The target is the bacterial ribonuclease VapC: MSASVMFLLDVNVPMYAAGREHPYKEACQSVLRAVTRTQITVAIDTEIVQEILHRYGALGRYTEASTLASDLLTLVPTVYPVTLRDVKLAIELFRQYAPQGVRSRDVIHVAVMLNNGIREIISTDKHFDIIAGIHRVDPTDLAQRL

The starting antibody Fv, numbered sequentially along its heavy (H:) and light (L:) chains: VH: QVQLVQSGAEVKKPGSSVKVSCKASGGTSSVSNVSWVRQAPGQGLEWMGWIGPIFGLTNYAQKFQGRVIITADESSNTAYMELNSLKSEDTAVYYCAKYRVYYDPGKNHIQRVGLAIWGQGTMVTVSS VL: DIVLTQTPLSLPVSLGDQASISCRSSQSVNPDNGGSSVHWYLQKPGQSPKLLIYKISNRDSGVPDRFSGSGSGTDFTLKISRVEAEDLGVYFCSQEISRFDITFGAGTKLELK

Predicted complex (target, then binder):
């Protein structure tokens, strides 16, 4: 059905959009506004929910965590599960890229991307630039093109 | 089992403002991603606007642009719709409503099912 | 802007009749993944609207199988195979203009002859 490029949305985009004042806040809000206006097509995977709950939960911000995660599931039209096939690929990617600082959650996202034919990720995390086969788009750069 | 409970009926004079509340309860109750719909007596449904998830983005139908303000207070699980510069033609029942989502395992997607959860409505009467 | 035209505006029936309500969109329905589509609501007298059919043909939870939806492009139909008293009221179609922006048809009143 889709003819447009699909982006995976990294957790930092909704976190900056919902968070306190930060240089990325306005750009991330512009990205999410474009999603609501169907100007760009995005997906998430279910690992992003675990990331939100973990990060906010470690700070005792339980209501904020559950609200952000629920809101994100409402906003995004496509949510991929993390499958056994994804986990198997993530193990290989971790062996390859973890020595260069790529985190375990990042390789799970990349595995989901590669297994579902998604080549673009919207993220402020430059570690994605290291990984072959995907292209990171910074929210600031994307917002300028909208 | 999310439920939306609205504030009570109001009678207002032309030129004044009204602020209708919509409190969410039950389930994982969030008041972001709420639409407001009104219905004048004997008339159809008219979408007014929404407040979106995450950072409170709003969008309003052109007819109401400049007169309507939709807000949400997550701490009280309450959304609000304020309509300013009231006219007699603003006499209507005002509803808040939310989307519900399902996971569709056959398509590996979350599916949005339209406005599945509605408040009971708030009658606003504008008369001189 | 998208305009939904419902016909008829009033549909008198006897109990047990088959009923058919049309919704025509001024623009073709072009869903993206999880995007815009056509939905149907029933509003009984004195009640809030209730979702009946979502995404053209899917019955919401608890909706009897006598209700069916169909259509594509610009033309959409709600059918009731055997009208019961609890089915009387006003039927609205809706379509998303964007991800969350919505438009409604004018409504079709299903009423006893």
């Amino acid at each position: 059905m889709s003819a447009s490029v699909m982006f995976l949305l990294d957790v930092n985009v909704p976190m900056y959009a919902a968070g306190r004042e930060h240089p990325y806040k306005e750009a991330c809000q512009s990205v999410l506004r474009a999603v609501t206006r169907t100007q760009i097509t995005v997906a998430i995977d279910t690992e992003i929910v675990q990331e939100i709950l973990h990060r906010y939960g470690a700070l005792g911000r339980y209501t904020e965590a559950s609200t952000l995660a629920s809101d994100l599931l409402t906003l995004v039209p496509t949510v991929y599960p993390v499958t056994l096939r994804d986990v198997k690929l993530a193990i290989e990617l971790f062996r390859q890229y973890a020595p260069q600082g790529v985190r375990s959650r990042d390789v799970i996202h990349v595995a989901v991307m590669l297994n579902n034919g998604i080549r673009e990720i919207i993220s402020t995390d430059k570690h994605f630039d290291i990984i072959a086969g995907i292209h990171r788009v910074d929210p600031t750069d994307l917002a300028q093109r909208l | 089992q999310v439920q939306l409970v609205q504030s009570g009926a109001e009678v207002k004079k032309p030129g004044s403002s009204v602020k209708v509340s919509c409190k969410a309860s039950g389930g994982t109750s969030s008041v972001s991603n709420v639409s407001w719909v009104r219905q004048a007596p004997g008339q159809g449904l008219e979408w007014m606007g929404w407040i979106g998830p995450i950072f409170g983005l709003t969008n309003y139908a052109q007819k109401f642009q400049g007169r309507v303000i939709i807000t949400a207070d997550e701490s009280s699980n309450t959304a609000y719709m304020e309509l300013n510069s009231l006219k007699s033609e603003d006499t209507a029942v005002y509803y808040c409503a939310k989307y519900r989502v399902y996971y569709d395992p056959g398509k590996n997607h979350i599916q949005r099912v339209g406005l599945a959860i509605w408040g009971q409505g708030t009658m606003v009467t504008v008369s001189s | 802007d998208i305009v939904l035209t419902q016909t008829p505006l009033s549909l008198p029936v006897s109990l047990g009749d088959q009923a058919s309500i049309s919704c025509r969109s001024s623009q073709s329905v072009n869903p993206d993944n999880g995007g815009s589509s056509v939905h149907w609501y029933l509003q009984k007298p004195g009640q809030s609207p209730k979702l009946l059919i979502y995404k053209i043909s899917n019955r919401d939870s608890g909706v009897p199988d006598r209700f069916s939806g169909s259509g594509s492009g610009t033309d959409f139909t709600l059918k009731i195979s055997r009208v019961e008293a609890e089915d009387l009221g006003v039927y609205f179609c809706s379509q998303e203009i964007s991800r969350f922006d919505i438009t409604f048809g004018a409504g079709t009143k299903l009423e006893l002859k």

All structures and changes in binding described here are computed predictions, not lab measurements.

## Variant 1: three rings

H:F55Y/H:H109W/L:F100L scores far below the starting design. Originally, H:Phe55 in CDR-H2 lies against the target's Ala17, Gln29 and Leu32, H:His109 in CDR-H3 meets Thr78, and L:Phe100 in CDR-L3 covers Thr36 and Leu75. The variant has no reliably predicted placement, so contacts cannot explain the drop.

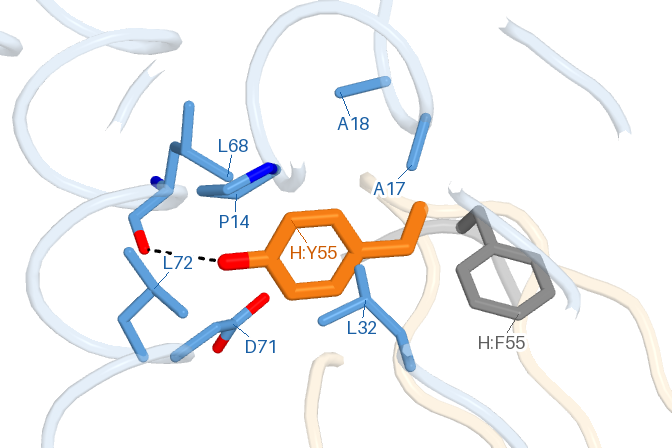
H:F55Y near Ala17, Leu32 and Leu68, with the old side chain gray, the new one orange and target residues blue. Each close-up shows one of several predicted models, with close polar atoms joined by dashes; the description keeps to bonds found in a majority of the models.

## Variant 2: threonine in CDR-H3

H:I110T scores about level with the start, which remains the working design. Isoleucine touches the target's Leu73 and Val79. The smaller, polar threonine gives up Leu73 but hydrogen-bonds to the backbone of Pro77 and Val79. Meanwhile, L:Arg99 trades its bonds to the Thr74 and Leu75 backbone for one to Val35. Gains and losses may simply cancel.

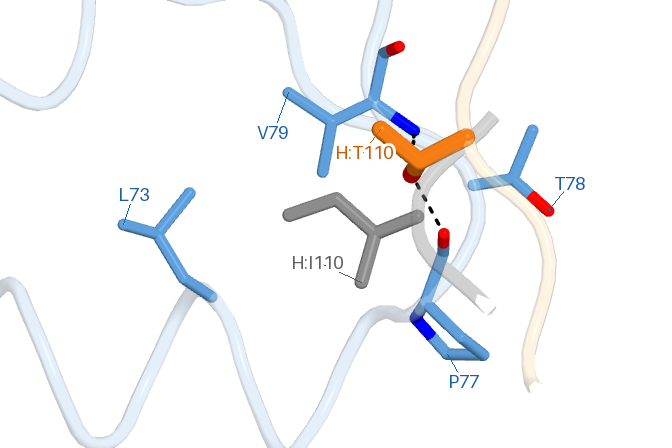
H:I110T beside Leu73, Pro77 and Val79.

## Variant 3: proline in CDR-H3

H:N108P scores far above the working design and replaces it. Asparagine rests against the target's Pro81, whereas proline contacts Thr78 and Tyr80. Its neighbors gain hydrogen bonds: H:His109 pairs backbone to backbone with Val79, and H:Gln111 reaches the backbone of Leu73 and Val76. Proline restricts backbone motion, so it may hold CDR-H3 in a shape that suits this target loop.

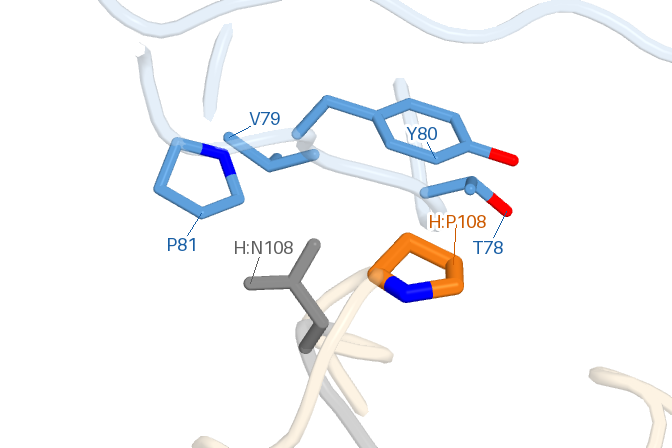
H:N108P alongside Thr78, Tyr80 and Pro81.

## Variant 4: both sides of Pro77

With H:I110T/L:G34P, the design scores above the working design, and both edits carry forward. H:Ile110, by now against the target's Thr78, becomes a threonine that only grazes Pro77 and Thr78. In CDR-L1, proline meets Pro77 where glycine had no stable contact. CDR-H2 also resettles, bringing H:Ile54 to Thr67 and H:Phe55 to Pro14 and Ala18. The new proline contact is a plausible contributor, but it is never tested alone.

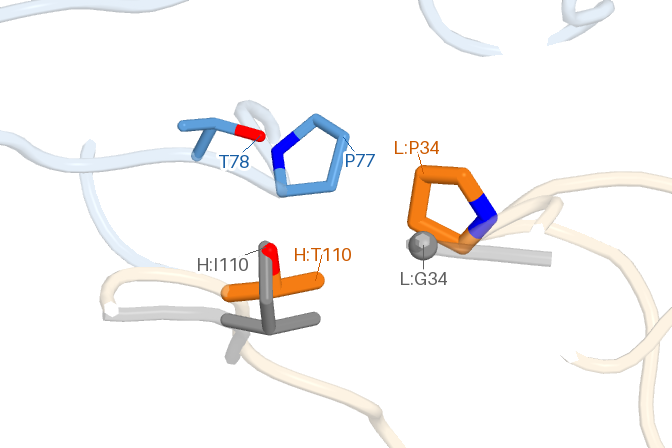
H:I110T/L:G34P near Pro77 and Thr78.

## Variant 5: CDR-H2 and an arginine

H:F55L/H:L57V/L:R99Y scores far below the working design. H:Phe55 has been filling a largely hydrophobic patch that includes the target's Pro14, Ala18, Leu32, Leu68, Leu72 and Leu75. Leucine reaches only Ala17, Gln29 and Leu32, while H:Val57 swaps Leu32 for Thr36. L:Tyr99 keeps arginine's Pro77 contact but loses its hydrogen bonds to the backbone of Thr36, Thr74 and Leu75. The binder shifts, possibly because two anchors weaken together.

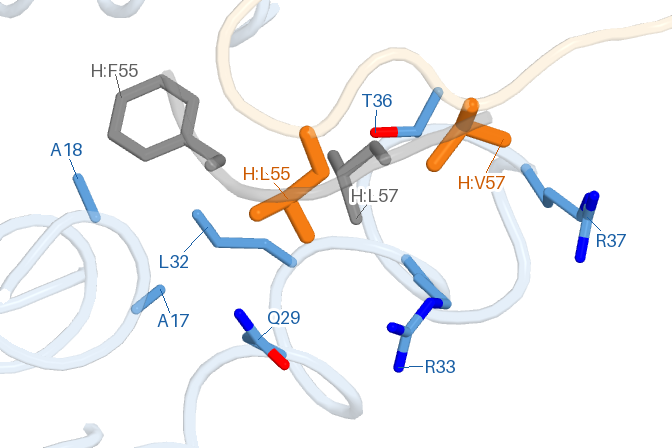
H:F55L/H:L57V near Ala17, Leu32, Arg33 and Thr36.

## Variant 6: glutamine, glutamate, glycine

H:H109Q/L:D60E/L:S98G also scores far below the working design. H:His109 bonds to the target's Val79 backbone and leans on Tyr80 and Pro81, but glutamine merely brushes residues 77–79. L:Ser98 bonds to the Thr36 backbone and touches Arg37, and glycine does neither. L:60 stays out of contact. The binder moves, and either lost attachment could be responsible.

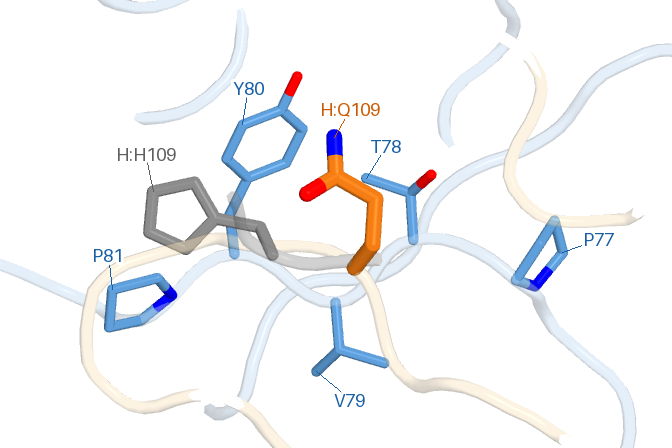
H:H109Q beside the loop from Pro77 to Pro81.

## Variant 7: shorter CDR-H2 side chains

The combination H:I54A/H:L57S/L:G35R scores far below the working design. Beforehand, H:Ile54 contacts the target's Thr67 and Leu68, H:Leu57 contacts Leu32 and Arg33, and L:Gly35 skims Thr38. Alanine and serine offer less hydrophobic surface, and arginine needs much more room than glycine. Either change might hurt, but the predicted complex is too uncertain to tell.

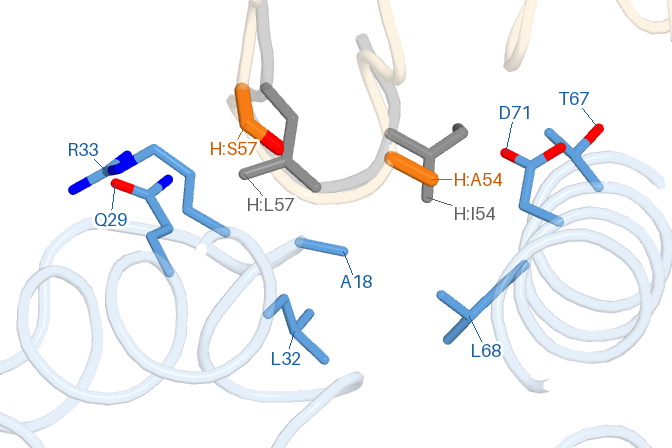
H:I54A/H:L57S near Leu32, Arg33, Thr67 and Leu68.

## Variant 8: serine in CDR-H1

On its own, H:V31S scores below the working design. Neither side chain contacts the target steadily. Nearby, however, H:Ser32 loses its hydrogen bond to Asp71, while H:Ile54 leaves Thr67 and H:Phe55 leaves Pro14. The effect appears indirect, perhaps acting through loop shape.

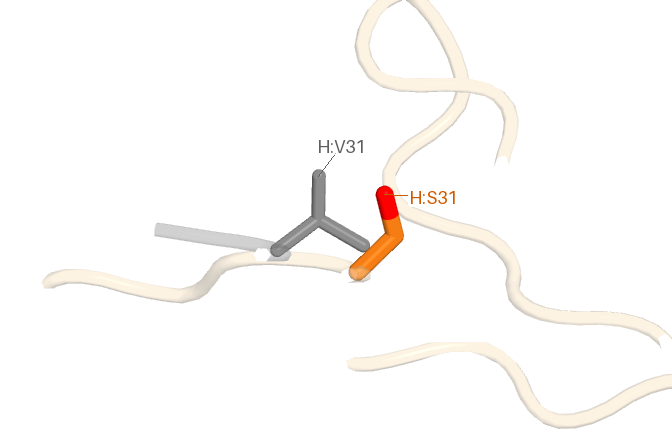
H:V31S, with no target residue close enough to draw.

## Variant 9: aromatic swaps and an aspartate

H:H109F/L:N30D/L:F100Y scores far below the working design. Phenylalanine at H:109 loses the Val79 backbone bond and the Tyr80 and Pro81 contacts, suggesting that a ring alone is not enough. L:Tyr100 gains a hydrogen bond to the target's Thr74 backbone but drops Thr36, and L:30 remains out of contact. The binder shifts, with no single edit clearly responsible.

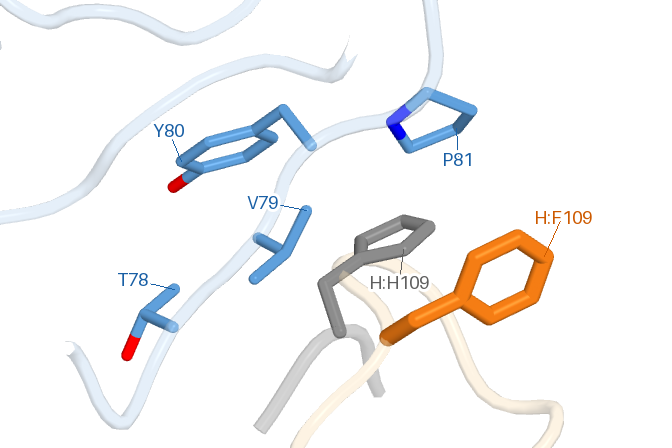
H:H109F near Val79, Tyr80 and Pro81.

## Variant 10: around Thr36

H:L57V/L:R99L/L:F100W leaves the design scoring far below the working design. Leucine at L:99 still touches the target's Thr36 and Pro77, and its backbone bonds to Thr38, but it cannot donate arginine's side-chain hydrogen bonds to Thr74 and Leu75. L:Trp100 loses Leu75, H:Val57 loses Leu32, and the binder moves. As in variant 5, arginine's loss is a reasonable suspect, though both variants also contain H:L57V.

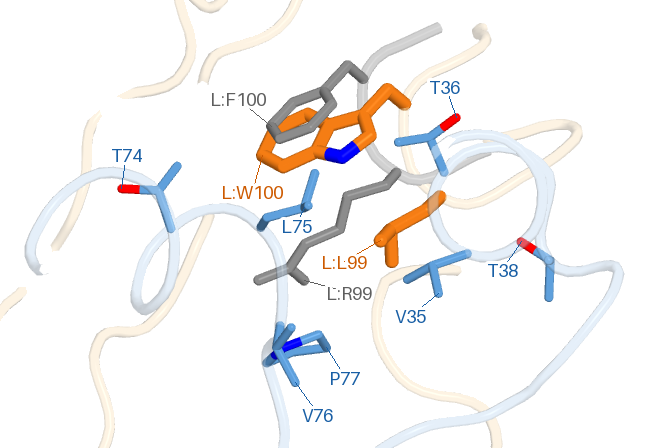
L:R99L/L:F100W among Thr36, Thr74, Leu75 and Pro77.

## Variant 11: phenylalanine in CDR-H2

The single edit H:I54F scores far below the working design. Isoleucine sits against the target's Thr67 and Leu68, whereas the larger ring spreads to Pro14, Ala17, Ala18 and Leu32. Neighboring H:Phe55 loses Pro14, Leu32 and its backbone hydrogen bond to Gln29. The two rings apparently compete for one patch, so one residue's extra contacts come at its neighbor's expense.

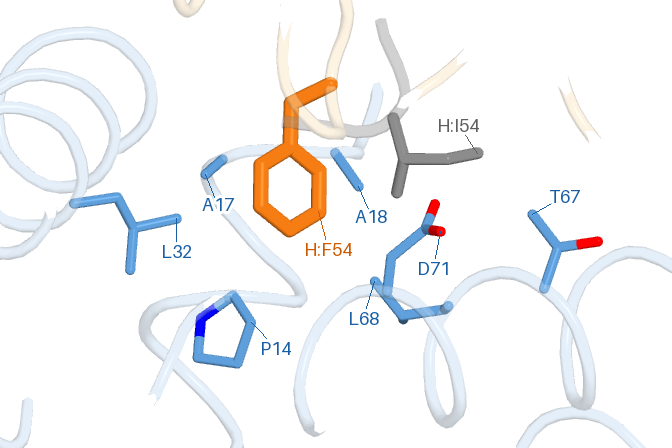
H:I54F near Pro14, Ala18, Leu32 and Leu68.

## Variant 12: two polar positions

H:N33D/L:S98H scores far below the working design. In CDR-H1, H:Asn33 hydrogen-bonds to the target's Asp71. Aspartate loses that bond and touches Thr74 instead, plausibly because the two negative charges repel. L:His98 exchanges serine's Thr36 bond and Arg37 contact for a bond to Thr38. Either edit could contribute.

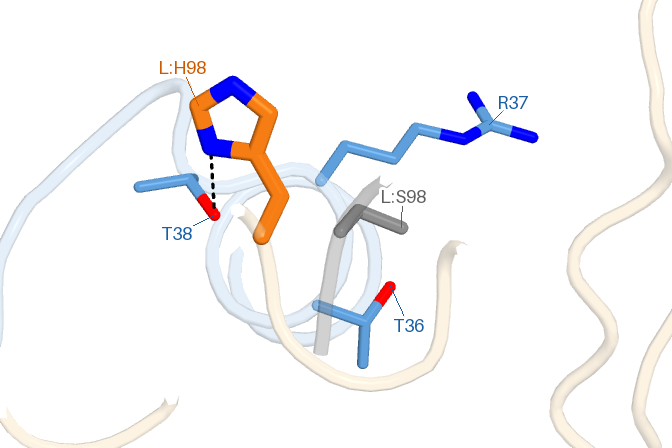
L:S98H beside Thr36, Arg37 and Thr38.

## Variant 13: either side of Thr74

H:N33H/L:F100L scores below the working design. Histidine touches the target's Asp71 and Thr74 but lacks asparagine's hydrogen bond. Leucine only grazes Thr74 and Leu75, where phenylalanine covered both along with Thr36. H:Leu57 and H:Gln111 gain contacts, which seemingly fail to compensate.

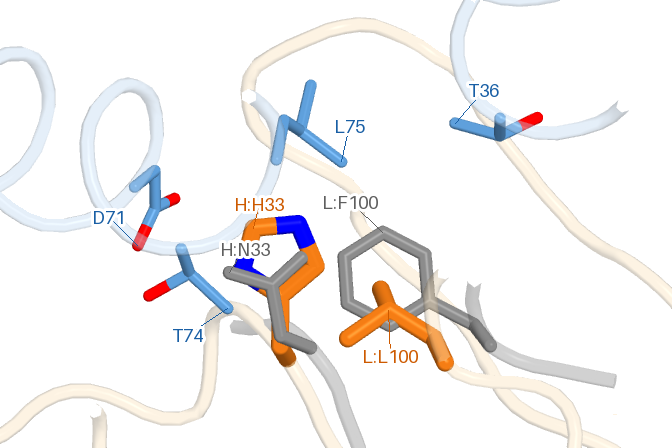
H:N33H/L:F100L near Thr36, Asp71, Thr74 and Leu75.

## Variant 14: along the Asp71 helix

H:S29F/H:V31S/H:G52M scores above the working design and takes its place. None of these positions had a stable target contact. Now H:Phe29 lies against Ser66 and Ser70, and H:Met52 covers Asp71, Thr74 and Leu75. H:Ser31 hydrogen-bonds to Asp71 as H:Ser32 lets go. Since H:V31S alone scored lower, its new role probably depends on its companions, whose individual contributions are unknown.

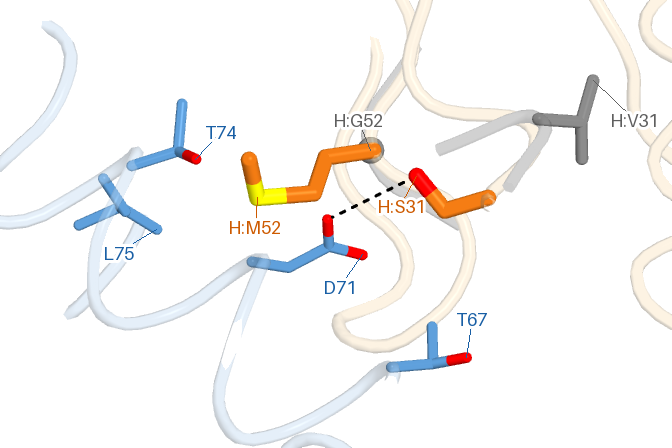
H:G52M/H:V31S beside Asp71, Thr74 and Leu75.

## The resulting design

Variant 14 is the best overall, scoring far above the start with a confidently predicted interface. It carries H:S29F/H:V31S/H:G52M/H:N108P/H:I110T/L:G34P.

Its sequence: VH: QVQLVQSGAEVKKPGSSVKVSCKASGGTFSSSNVSWVRQAPGQGLEWMGWIMPIFGLTNYAQKFQGRVIITADESSNTAYMELNSLKSEDTAVYYCAKYRVYYDPGKPHTQRVGLAIWGQGTMVTVSS VL: DIVLTQTPLSLPVSLGDQASISCRSSQSVNPDNPGSSVHWYLQKPGQSPKLLIYKISNRDSGVPDRFSGSGSGTDFTLKISRVEAEDLGVYFCSQEISRFDITFGAGTKLELK

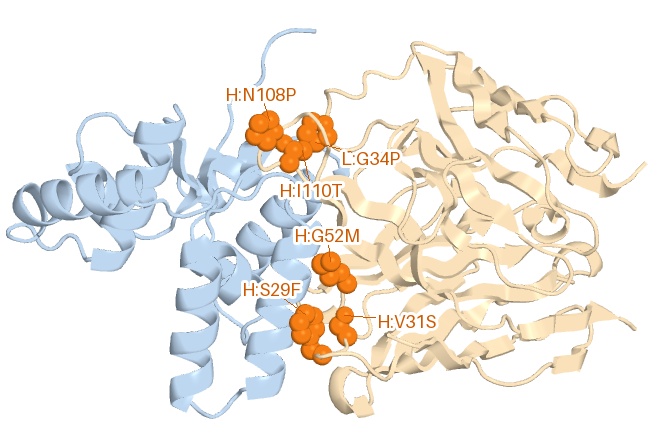
The final complex, with the target pale blue, the binder pale orange and side chains that differ from the start as orange spheres.

## What VapC wants from a binder

The predictions favor one aromatic ring, H:Phe55, in the hydrophobic patch around the target's Leu32, Leu68 and Leu72, flanked by aliphatic H:Ile54 and H:Leu57. Along the Asp71 helix, they favor a neutral hydrogen-bond donor such as H:Ser31, with hydrophobic cover from H:Phe29 and H:Met52.

At the target's 77–81 loop, proline at H:108 gives the clearest single predicted gain, apparently by helping H:His109 and H:Gln111 bond to the target backbone. L:Pro34 adds a contact with Pro77. In CDR-L3, the favored set is small, polar L:Ser98, hydrogen-bonding L:Arg99 and aromatic L:Phe100, spanning Thr36 to Leu75.

The clearest thing to avoid is a second ring at H:54. More tentatively, because these edits only come in combinations, the predictions argue against shrinking the CDR-H2 hydrophobic residues, adding negative charge beside Asp71, or replacing H:His109 or the CDR-L3 trio.